User: What surface of YfgL, a lipoprotein from Enterobacteriaceae, does this nanobody cover?

Target sequence: MLTAPALYNGSLVVGDSEGYLHWINPEDGRFVAQQKVDSSGFLTEPVVADGKLLIQAKDGTVYAITR

Starting nanobody: QVQLVESGGGLVQPGGSLRLSCAASGSIASINMRGWYRQAPGKQRELVAHINNVGSTNYADSVKGRFTISRDNAKNTVYLQMNSLKPEDTAVYYCNELALQQRGPGGRGFDVYNSWGQGTQVTVSS

Here is the predicted structure of the unmutated complex.
């Protein structure tokens, strides 16, 4: 299960149900990074606000990530 | 995996409008980011606008307030409405889809499929 993708600072970001964020170059589709963030998993689309990537885990925790 | 076909380009005067269409056919993934890039002669290709599978949009600063991206999921088509066109908007416009396909049952991870259209010329000149 994947979240809808969001664009953040030139990278496409997708969360999965295991709590990883996947960072992808939107122009060529190559993976840039994979980052374990949460253990409950992600379901909802990441949102960009104030230069930060916001994503909410299934357990309600909200993460603010910069890259 | 998908074939993307652009249409709607052409010659228009400054201040005019054009609407680009990008129809997708073939194997269509439910998780995707669709959008438009443009490339003017002698310049690098740049992002114009993106829209994801749930309708969230992003725009380059140079087009905000003038361009609107939208999608019609029943027709598998993405549109770019371009208003208040300027000579600086002259470029070949490419539609793009970055599709994320989860591997089958029991598989882990997902594959990324990156697809590009052939481009449509937009020329803004008096």
């Amino acid at each position: 299960m994947l979240t809808a993708p969001a664009l953040y600072n030139g990278s496409l970001v997708v969360g999965d149900s295991e709590g990883y964020l996947h960072w992808i170059n939107p122009e060529d589709g190559r993976f840039v990074a994979q980052q374990k963030v949460d253990s409950s998993g992600f379901l909802t689309e990441p949102v960009v606000a104030d230069g930060k990537l916001l994503i909410q885990a299934k357990d309600g925790t909200v993460y603010a990530i910069t890259r | 995996q998908v074939q993307l076909v652009e249409s709607g380009g052409g010659l228009v005067q400054p201040g005019g409008s054009l609407r680009l269409s990008c129809a997708a056919s073939g194997s269509i993934a439910s998780i995707n980011m669709r959008g438009w890039y443009r490339q003017a002669p002698g310049k690098q290709r740049e992002l114009v606008a993106h829209i994801n599978n749930v309708g969230s949009t992003n725009y380059a600063d140079s087009v905000k307030g003038r361009f609107t991206i939208s999608r019609d999921n029943a027709k598998n088509t993405v549109y770019l409405q371009m208003n208040s066109l300027k000579p600086e908007d002259t470029a070949v416009y490419y539609c793009n889809e970055l599709a994320l396909q989860q591997r089958g049952p029991g598989g882990r991870g997902f594959d990324v499929y990156n697809s590009w259209g052939q481009g449509t010329q937009v020329t803004v000149s008096s």

Model: It covers a largely hydrophobic patch of strands and loops, including the target's Leu2, Pro5, Leu12, Val14, Ile24 and Phe31, along with the acidic Glu27 and Glu45. The nanobody's CDR3 lies over much of the patch, while CDR2 reaches the target's Glu45. Numbering is sequential along each chain, with no antibody scheme. Every structure and binding effect here is computed, and none is measured.

User: How does Ser56→Arg + Arg108→Lys stack up against the starting design, our first incumbent?

Model: It is predicted to fall behind. In CDR2, Arg56 replaces serine's hydrogen bond to the target's Glu45 with a salt bridge and packing. Position 108 in CDR3 has no lasting contact either way, and the binder's Leu98 loses the target's Ile24. An exposed salt bridge may not repay the cost of ordering a long side chain.

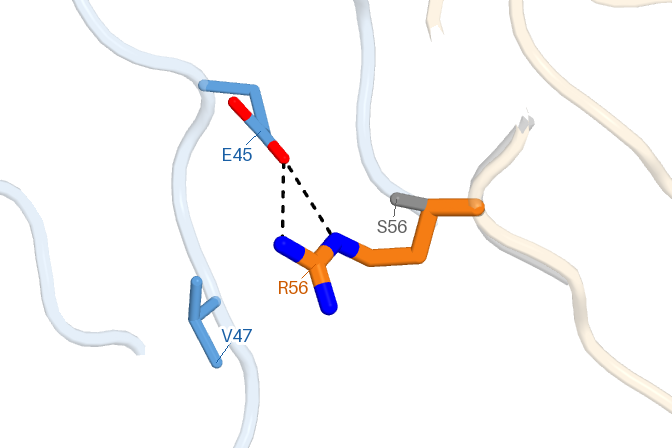
Ser56→Arg beside the target's Glu45 and Val47, with the old side chain gray, the new one orange and target residues blue. These views use one predicted model apiece and draw its polar contacts as dashes; a bond that most other predictions lack is treated as absent in the text.

User: Might Gln102→Gly + Phe110→Tyr be expected to bind more poorly?

Model: Yes, far more poorly, and no reliable pose emerges. Both sit in CDR3. In the incumbent, Gln102 hydrogen-bonds to the backbone of the target's Met1, and Phe110 rests against its Leu2, His22, Ile24 and Phe31. Losing the glutamine side chain or pushing a hydroxyl into that greasy site could each be costly.

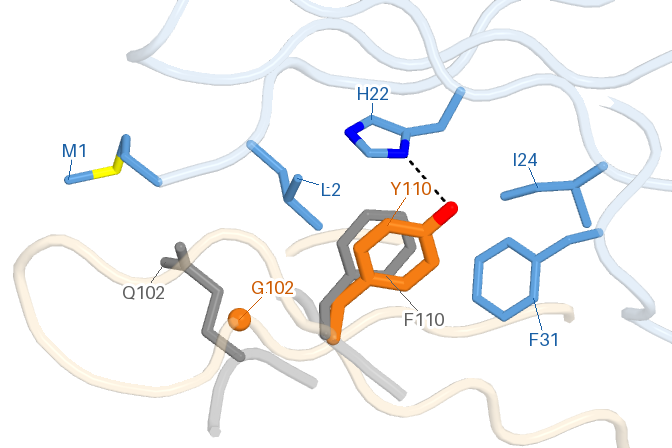
Gln102→Gly and Phe110→Tyr with the target's Met1, Leu2, His22, Ile24 and Phe31.

User: Is Asn53→Trp + Asn96→Val an improvement or a regression?

Model: A predicted regression. In CDR2, Trp53 extends asparagine's contact with the target's Ala4 to Thr3 and Pro5. In CDR3, Asn96 grazes the target's Pro26, whereas valine holds nothing. The binder's Met33 also loses the target's Ala6, and its Asn114 loses a backbone hydrogen bond to Glu27, so the local gain may disturb the wider fit.

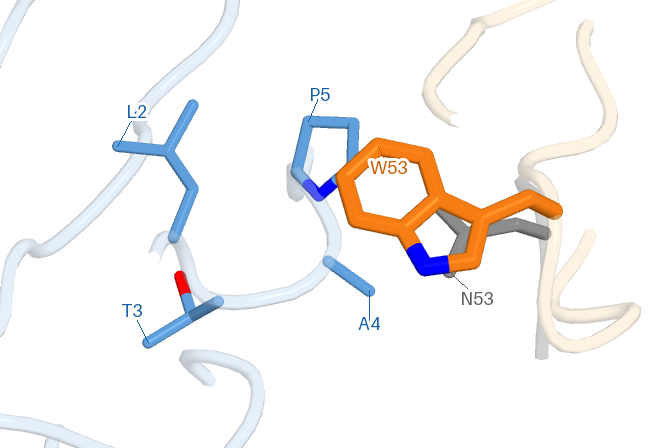
Asn53→Trp with the target's Leu2, Thr3, Ala4 and Pro5.

User: How would Val54→Asn + Leu100→Phe change the interaction?

Model: It is predicted to strengthen it, making this design the incumbent. In CDR2, position 54 trades packing on the target's Ala4 for a hydrogen bond to Glu45. In CDR3, Phe100 keeps the target's Val14 and exchanges Leu2 for Pro5 and Ile24. The binder's Met33 loses Ala6 and its Leu98 loses Ile24. A donor facing an acid and a ring filling a nonpolar patch are both plausible gains, though their shares are unknown.

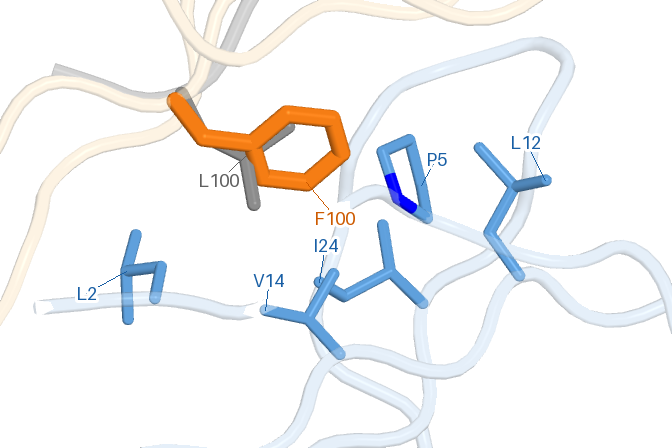
Leu100→Phe among the target's Leu2, Pro5, Leu12, Val14 and Ile24.

User: Does Ile31→Phe + Met33→Arg bind less or more avidly than the incumbent?

Model: Far less avidly, by prediction, with no dependable pose. In the incumbent's CDR1, Ile31 only skims the target's Leu2 through Pro5, while Met33 lies against its Pro5 and Leu12. Burying a charge in methionine's place seems the likelier problem.

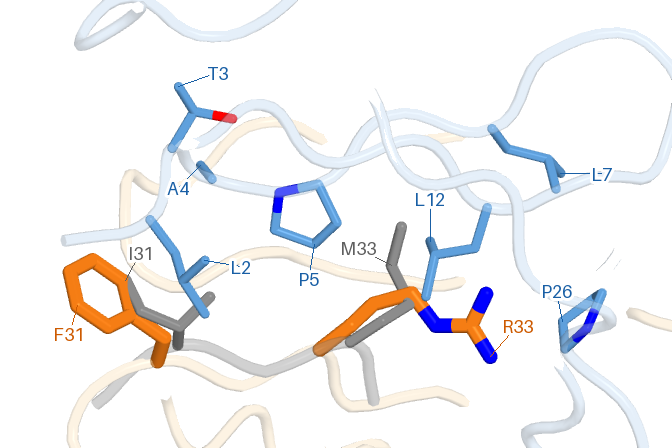
Ile31→Phe and Met33→Arg near the target's Leu2 through Pro5, Leu7, Leu12 and Pro26.

User: Where does Asn53→Met + Gln102→Phe stand against the incumbent?

Model: Behind it in predicted binding. Met53 firms up a faint contact with the target's Ala4 and Pro5, and the binder's Phe110 gains the target's Val14. Phe102 touches the target's Met1 and Leu2 as glutamine does, but cannot make its hydrogen bond. The extra packing may not cover that loss.

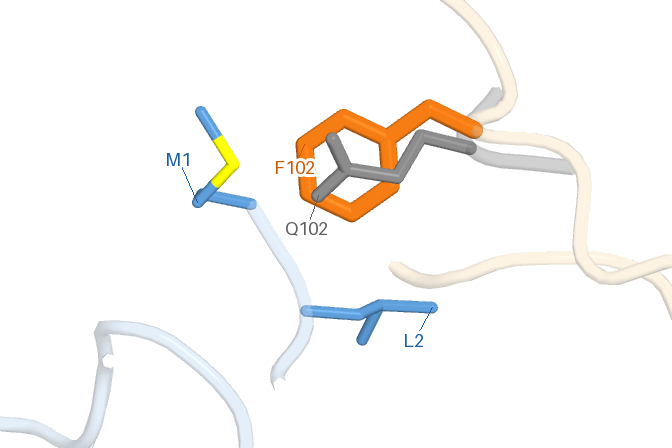
Gln102→Phe beside the target's Met1 and Leu2.

User: Should His50→Tyr + Asn58→Lys weaken binding?

Model: Yes, much weaker binding is expected. In CDR2, His50 lightly touches the target's Leu7 and Pro26, and Tyr50 settles against Leu7. Lys58 gives up asparagine's contact with that leucine and merely brushes the target's Val48. The binder's Met33 regains Ala6. These modest shifts don't explain so large a drop.

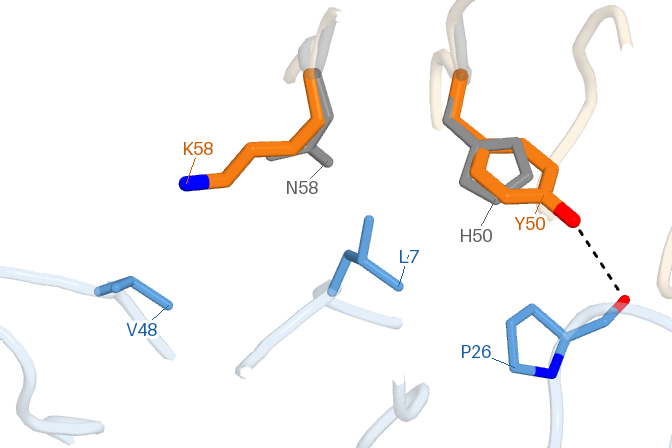
His50→Tyr and Asn58→Lys with the target's Leu7, Pro26 and Val48.

User: Is Gln102→Leu + Phe110→Asp a step forward or back?

Model: A long step back in the predictions, leaving no trustworthy pose. Leucine cannot supply glutamine's hydrogen bond to the target's Met1, and aspartate puts a charge where the ring meets its Leu2, Ile24 and Phe31. Shedding water from a carboxylate there is probably expensive.

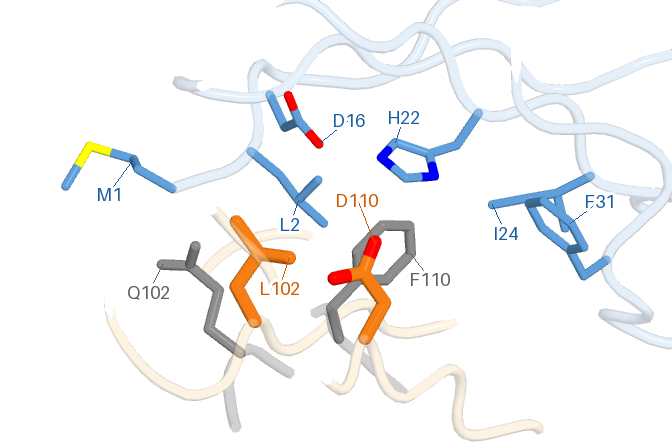
Gln102→Leu and Phe110→Asp with the target's Met1, Leu2, Asp16, His22, Ile24 and Phe31.

User: What would Leu98→Ala + Arg108→Tyr do to the interaction?

Model: It is expected to weaken it greatly, and the pose becomes uncertain. The incumbent's Leu98, in CDR3, fits against the target's Leu12 and Pro26, where alanine would probably leave a gap. Tyrosine also removes the positive charge of Arg108, which just reaches the target's Glu18.

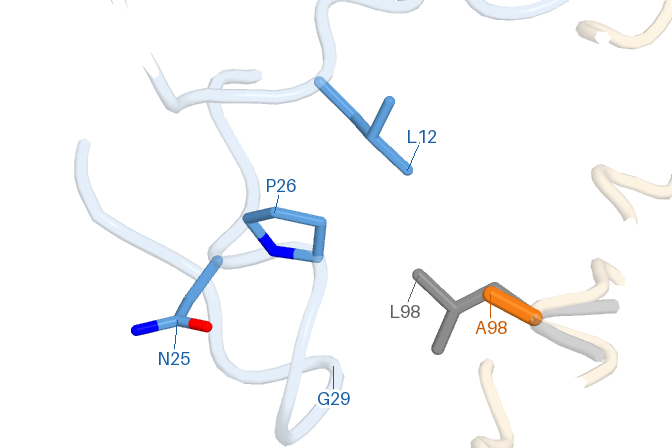
Leu98→Ala laid onto the earlier design's pose, with the target's Leu12, Asn25, Pro26 and Gly29.

User: Does Asn54→Gly + Ser56→Arg bind more or less tightly?

Model: Less tightly, the predictions say. Gly54 loses the hydrogen bond to the target's Glu45, and Arg56 again replaces serine's bond with a salt bridge. The binder's Phe110 gains the target's Val14. Both designs carrying Arg56 fall behind, suggesting that this glutamate prefers short, neutral donors, though neither isolates the mutation.

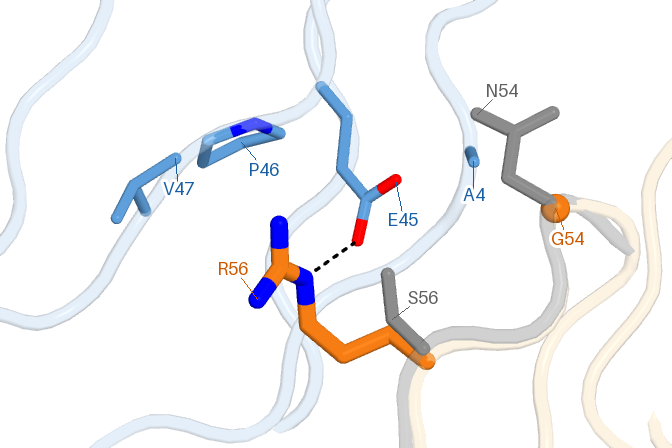
Asn54→Gly and Ser56→Arg with the target's Ala4, Glu45, Pro46 and Val47.

User: How does Pro105→Tyr + Asn114→Leu compare with the incumbent?

Model: It is predicted to pull ahead and becomes the incumbent. Both positions are in CDR3, and 105 has no stable contact before or after. Leu114 stays against the target's Asp28 but drops asparagine's hydrogen bond to the Glu27 backbone. The binder's Met33 regains the target's Ala6, and its His50 settles on Pro26. The direct contacts don't explain the gain, which may come from how the loop sits.

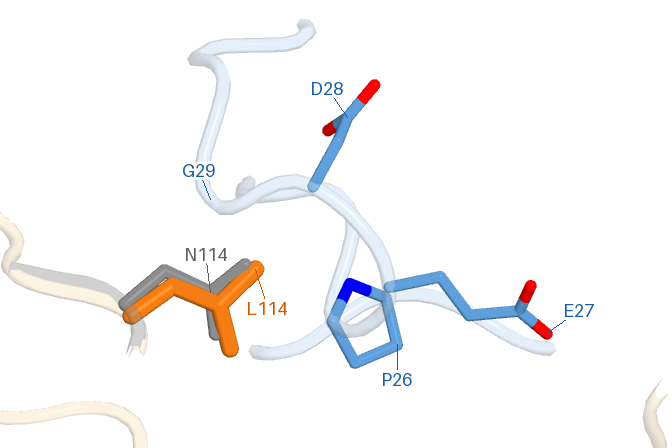
Asn114→Leu beside the target's Pro26, Glu27, Asp28 and Gly29.

User: Is poorer binding expected from Ala29→Ser + His50→Val?

Model: No, it should bind better, and it takes over as incumbent. Position 29 in CDR1 stays clear of the target. Val50 packs against the target's Leu7, whereas histidine leans on Pro26. The binder's Asn96 and Trp116 gain hydrogen bonds to the backbone of the target's Pro26 and Glu27, respectively. Since Tyr50 also reaches Leu7 in a much poorer design, valine's small size may matter more, perhaps letting that target loop approach.

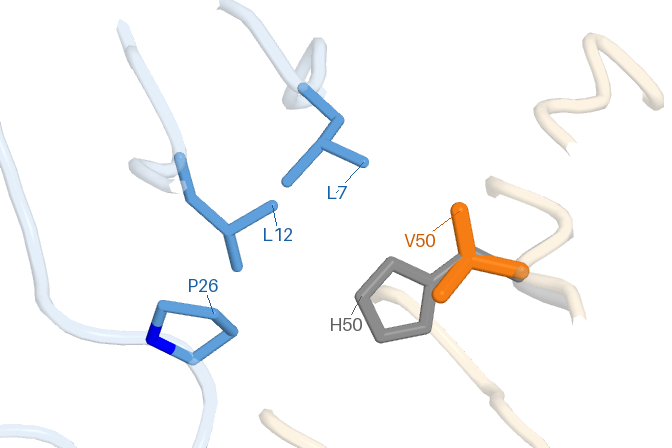
His50→Val with the target's Leu7, Leu12 and Pro26.

User: Does Phe100→Trp + Leu114→Phe count as an improvement or a regression?

Model: A large predicted regression, with no convincing pose. The incumbent's Phe100 fits against the target's Pro5, Val14 and Ile24, and its Leu114 against Asp28. Both replacements are bulkier, so crowding at either site is plausible.

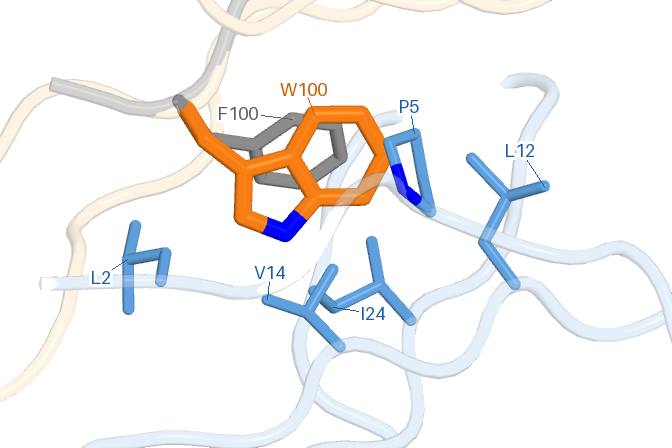
Phe100→Trp laid onto the earlier design's pose, with the target's Leu2, Pro5, Leu12, Val14 and Ile24.

User: How would Asn54→His + Phe110→Asn affect the interaction?

Model: It is predicted to weaken it. His54 keeps the hydrogen bond to the target's Glu45 and adds packing there and on Ala4. Asn110 retains the target's Leu2 but loses His22, Ile24 and Phe31, and the binder's Asn96 loses its bond to Pro26. The missing ring is the likelier cause.

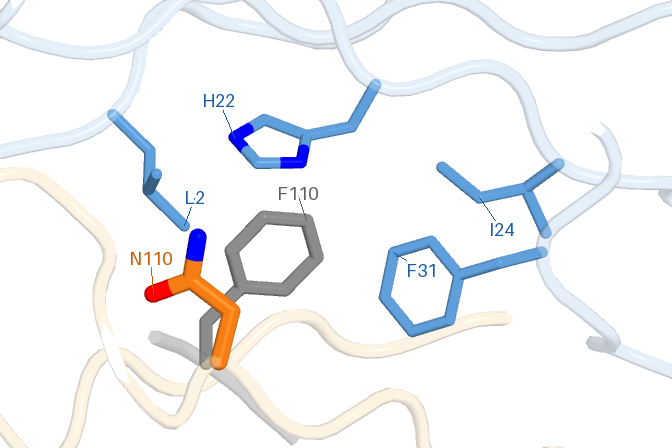
Phe110→Asn with the target's Leu2, His22, Ile24 and Phe31.

User: Would Ile31→Met + Leu98→Gly bind less or more avidly?

Model: Much less avidly in the model, and the pose moves. Met31 turns isoleucine's glancing contacts into packing on the target's Met1 and Leu2. Gly98 loses the target's Leu12 and Pro26 and scarcely reaches its Phe31. The binder's Leu114 gains the target's Gly29, but its Asn58 leaves Leu7 and its Gln102 leaves Met1. This suggests that Leu98 helps seat the binder.

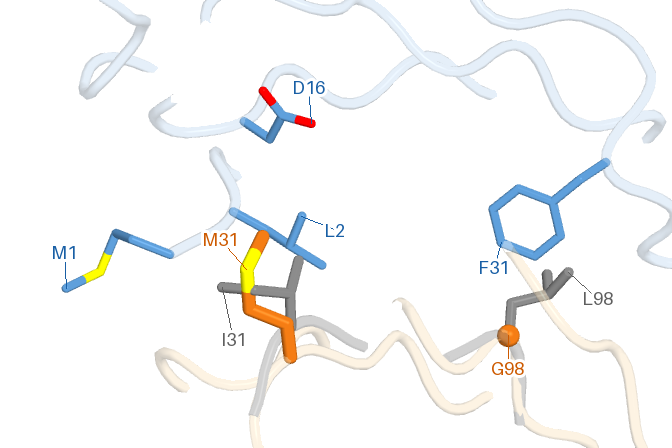
Ile31→Met and Leu98→Gly, with the old binder laid onto the new pose, near the target's Met1, Leu2, Asp16 and Phe31.

User: How does Leu98→Phe + Phe100→Leu measure up?

Model: It is predicted to trail the incumbent. Phe98 keeps the target's Leu12 and Pro26, while Leu100 keeps Pro5 and Val14 but loses Ile24. The binder's Tyr37 comes off the target's Glu27, and its Asn96 and Trp116 lose their backbone hydrogen bonds. A ring at 98 may hold that target loop away, while leucine underfills the site at 100.

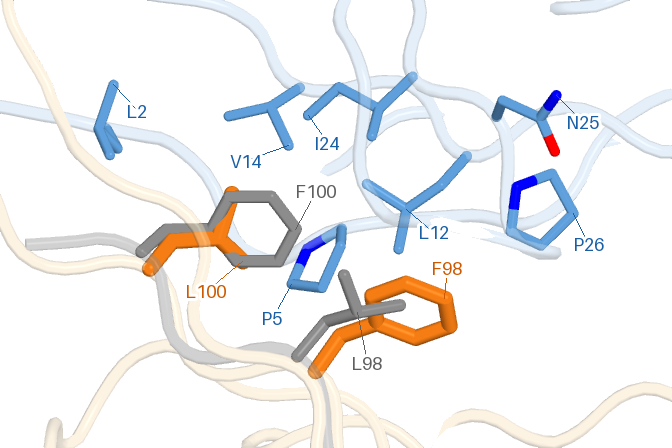
Leu98→Phe and Phe100→Leu with the target's Pro5, Leu12, Val14, Ile24 and Pro26.

User: Might Asn32→Ala + Leu98→Arg be expected to bind worse?

Model: Yes, far worse, and no credible pose is found. The incumbent's Asn32, in CDR1, only grazes the target's Pro5. Arginine would bring length and charge to leucine's spot against the target's Leu12 and Pro26, which is the more probable culprit.

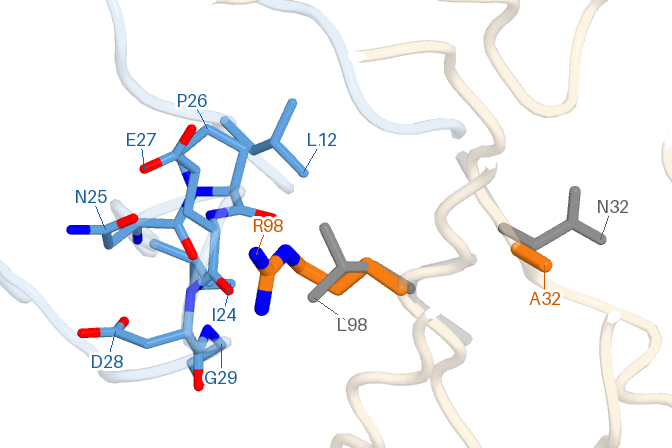
Leu98→Arg and Asn32→Ala laid onto the earlier design's pose, with the target's Leu12 and Ile24 through Gly29.

User: Which design comes out best overall?

Model: The one carrying Ala29→Ser + His50→Val + Val54→Asn + Leu100→Phe + Pro105→Tyr + Asn114→Leu. It is predicted to bind far better than the start, with a confidently modelled interface.

Its sequence: QVQLVESGGGLVQPGGSLRLSCAASGSISSINMRGWYRQAPGKQRELVAVINNNGSTNYADSVKGRFTISRDNAKNTVYLQMNSLKPEDTAVYYCNELAFQQRGYGGRGFDVYLSWGQGTQVTVSS

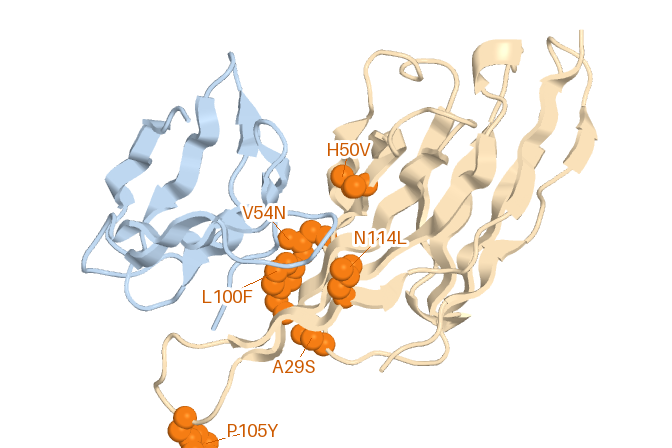
The final complex, with the target pale blue, the binder pale orange and side chains that differ from the start as orange spheres.

User: What does this target want from a binder?

Model: The predictions favor a nonpolar core of well-matched sizes: the binder's Met33 on the target's Pro5, Ala6 and Leu12, Leu98 on Leu12 and Pro26, Phe100 on Pro5, Val14 and Ile24, and Phe110 on Leu2, His22, Ile24 and Phe31. A compact Val50 suits the target's Leu7.

Around that core, they favor neutral hydrogen-bonding groups: the binder's Asn52, Asn54 and Ser56 at the target's Glu45, and its Gln102, Asn96 and Trp116 at the backbone of Met1, Pro26 and Glu27, respectively. The binder's Arg45 and Arg108 form salt bridges with the target's Glu27 and Glu18.

Because the mutations come in pairs, individual blame remains an inference. Still, the predictions argue against charge at binder positions 33, 98 or 110, polar replacements for Phe110, shrinking or enlarging Leu98 or Phe100, arginine at 56, and giving up the hydrogen bond from Gln102.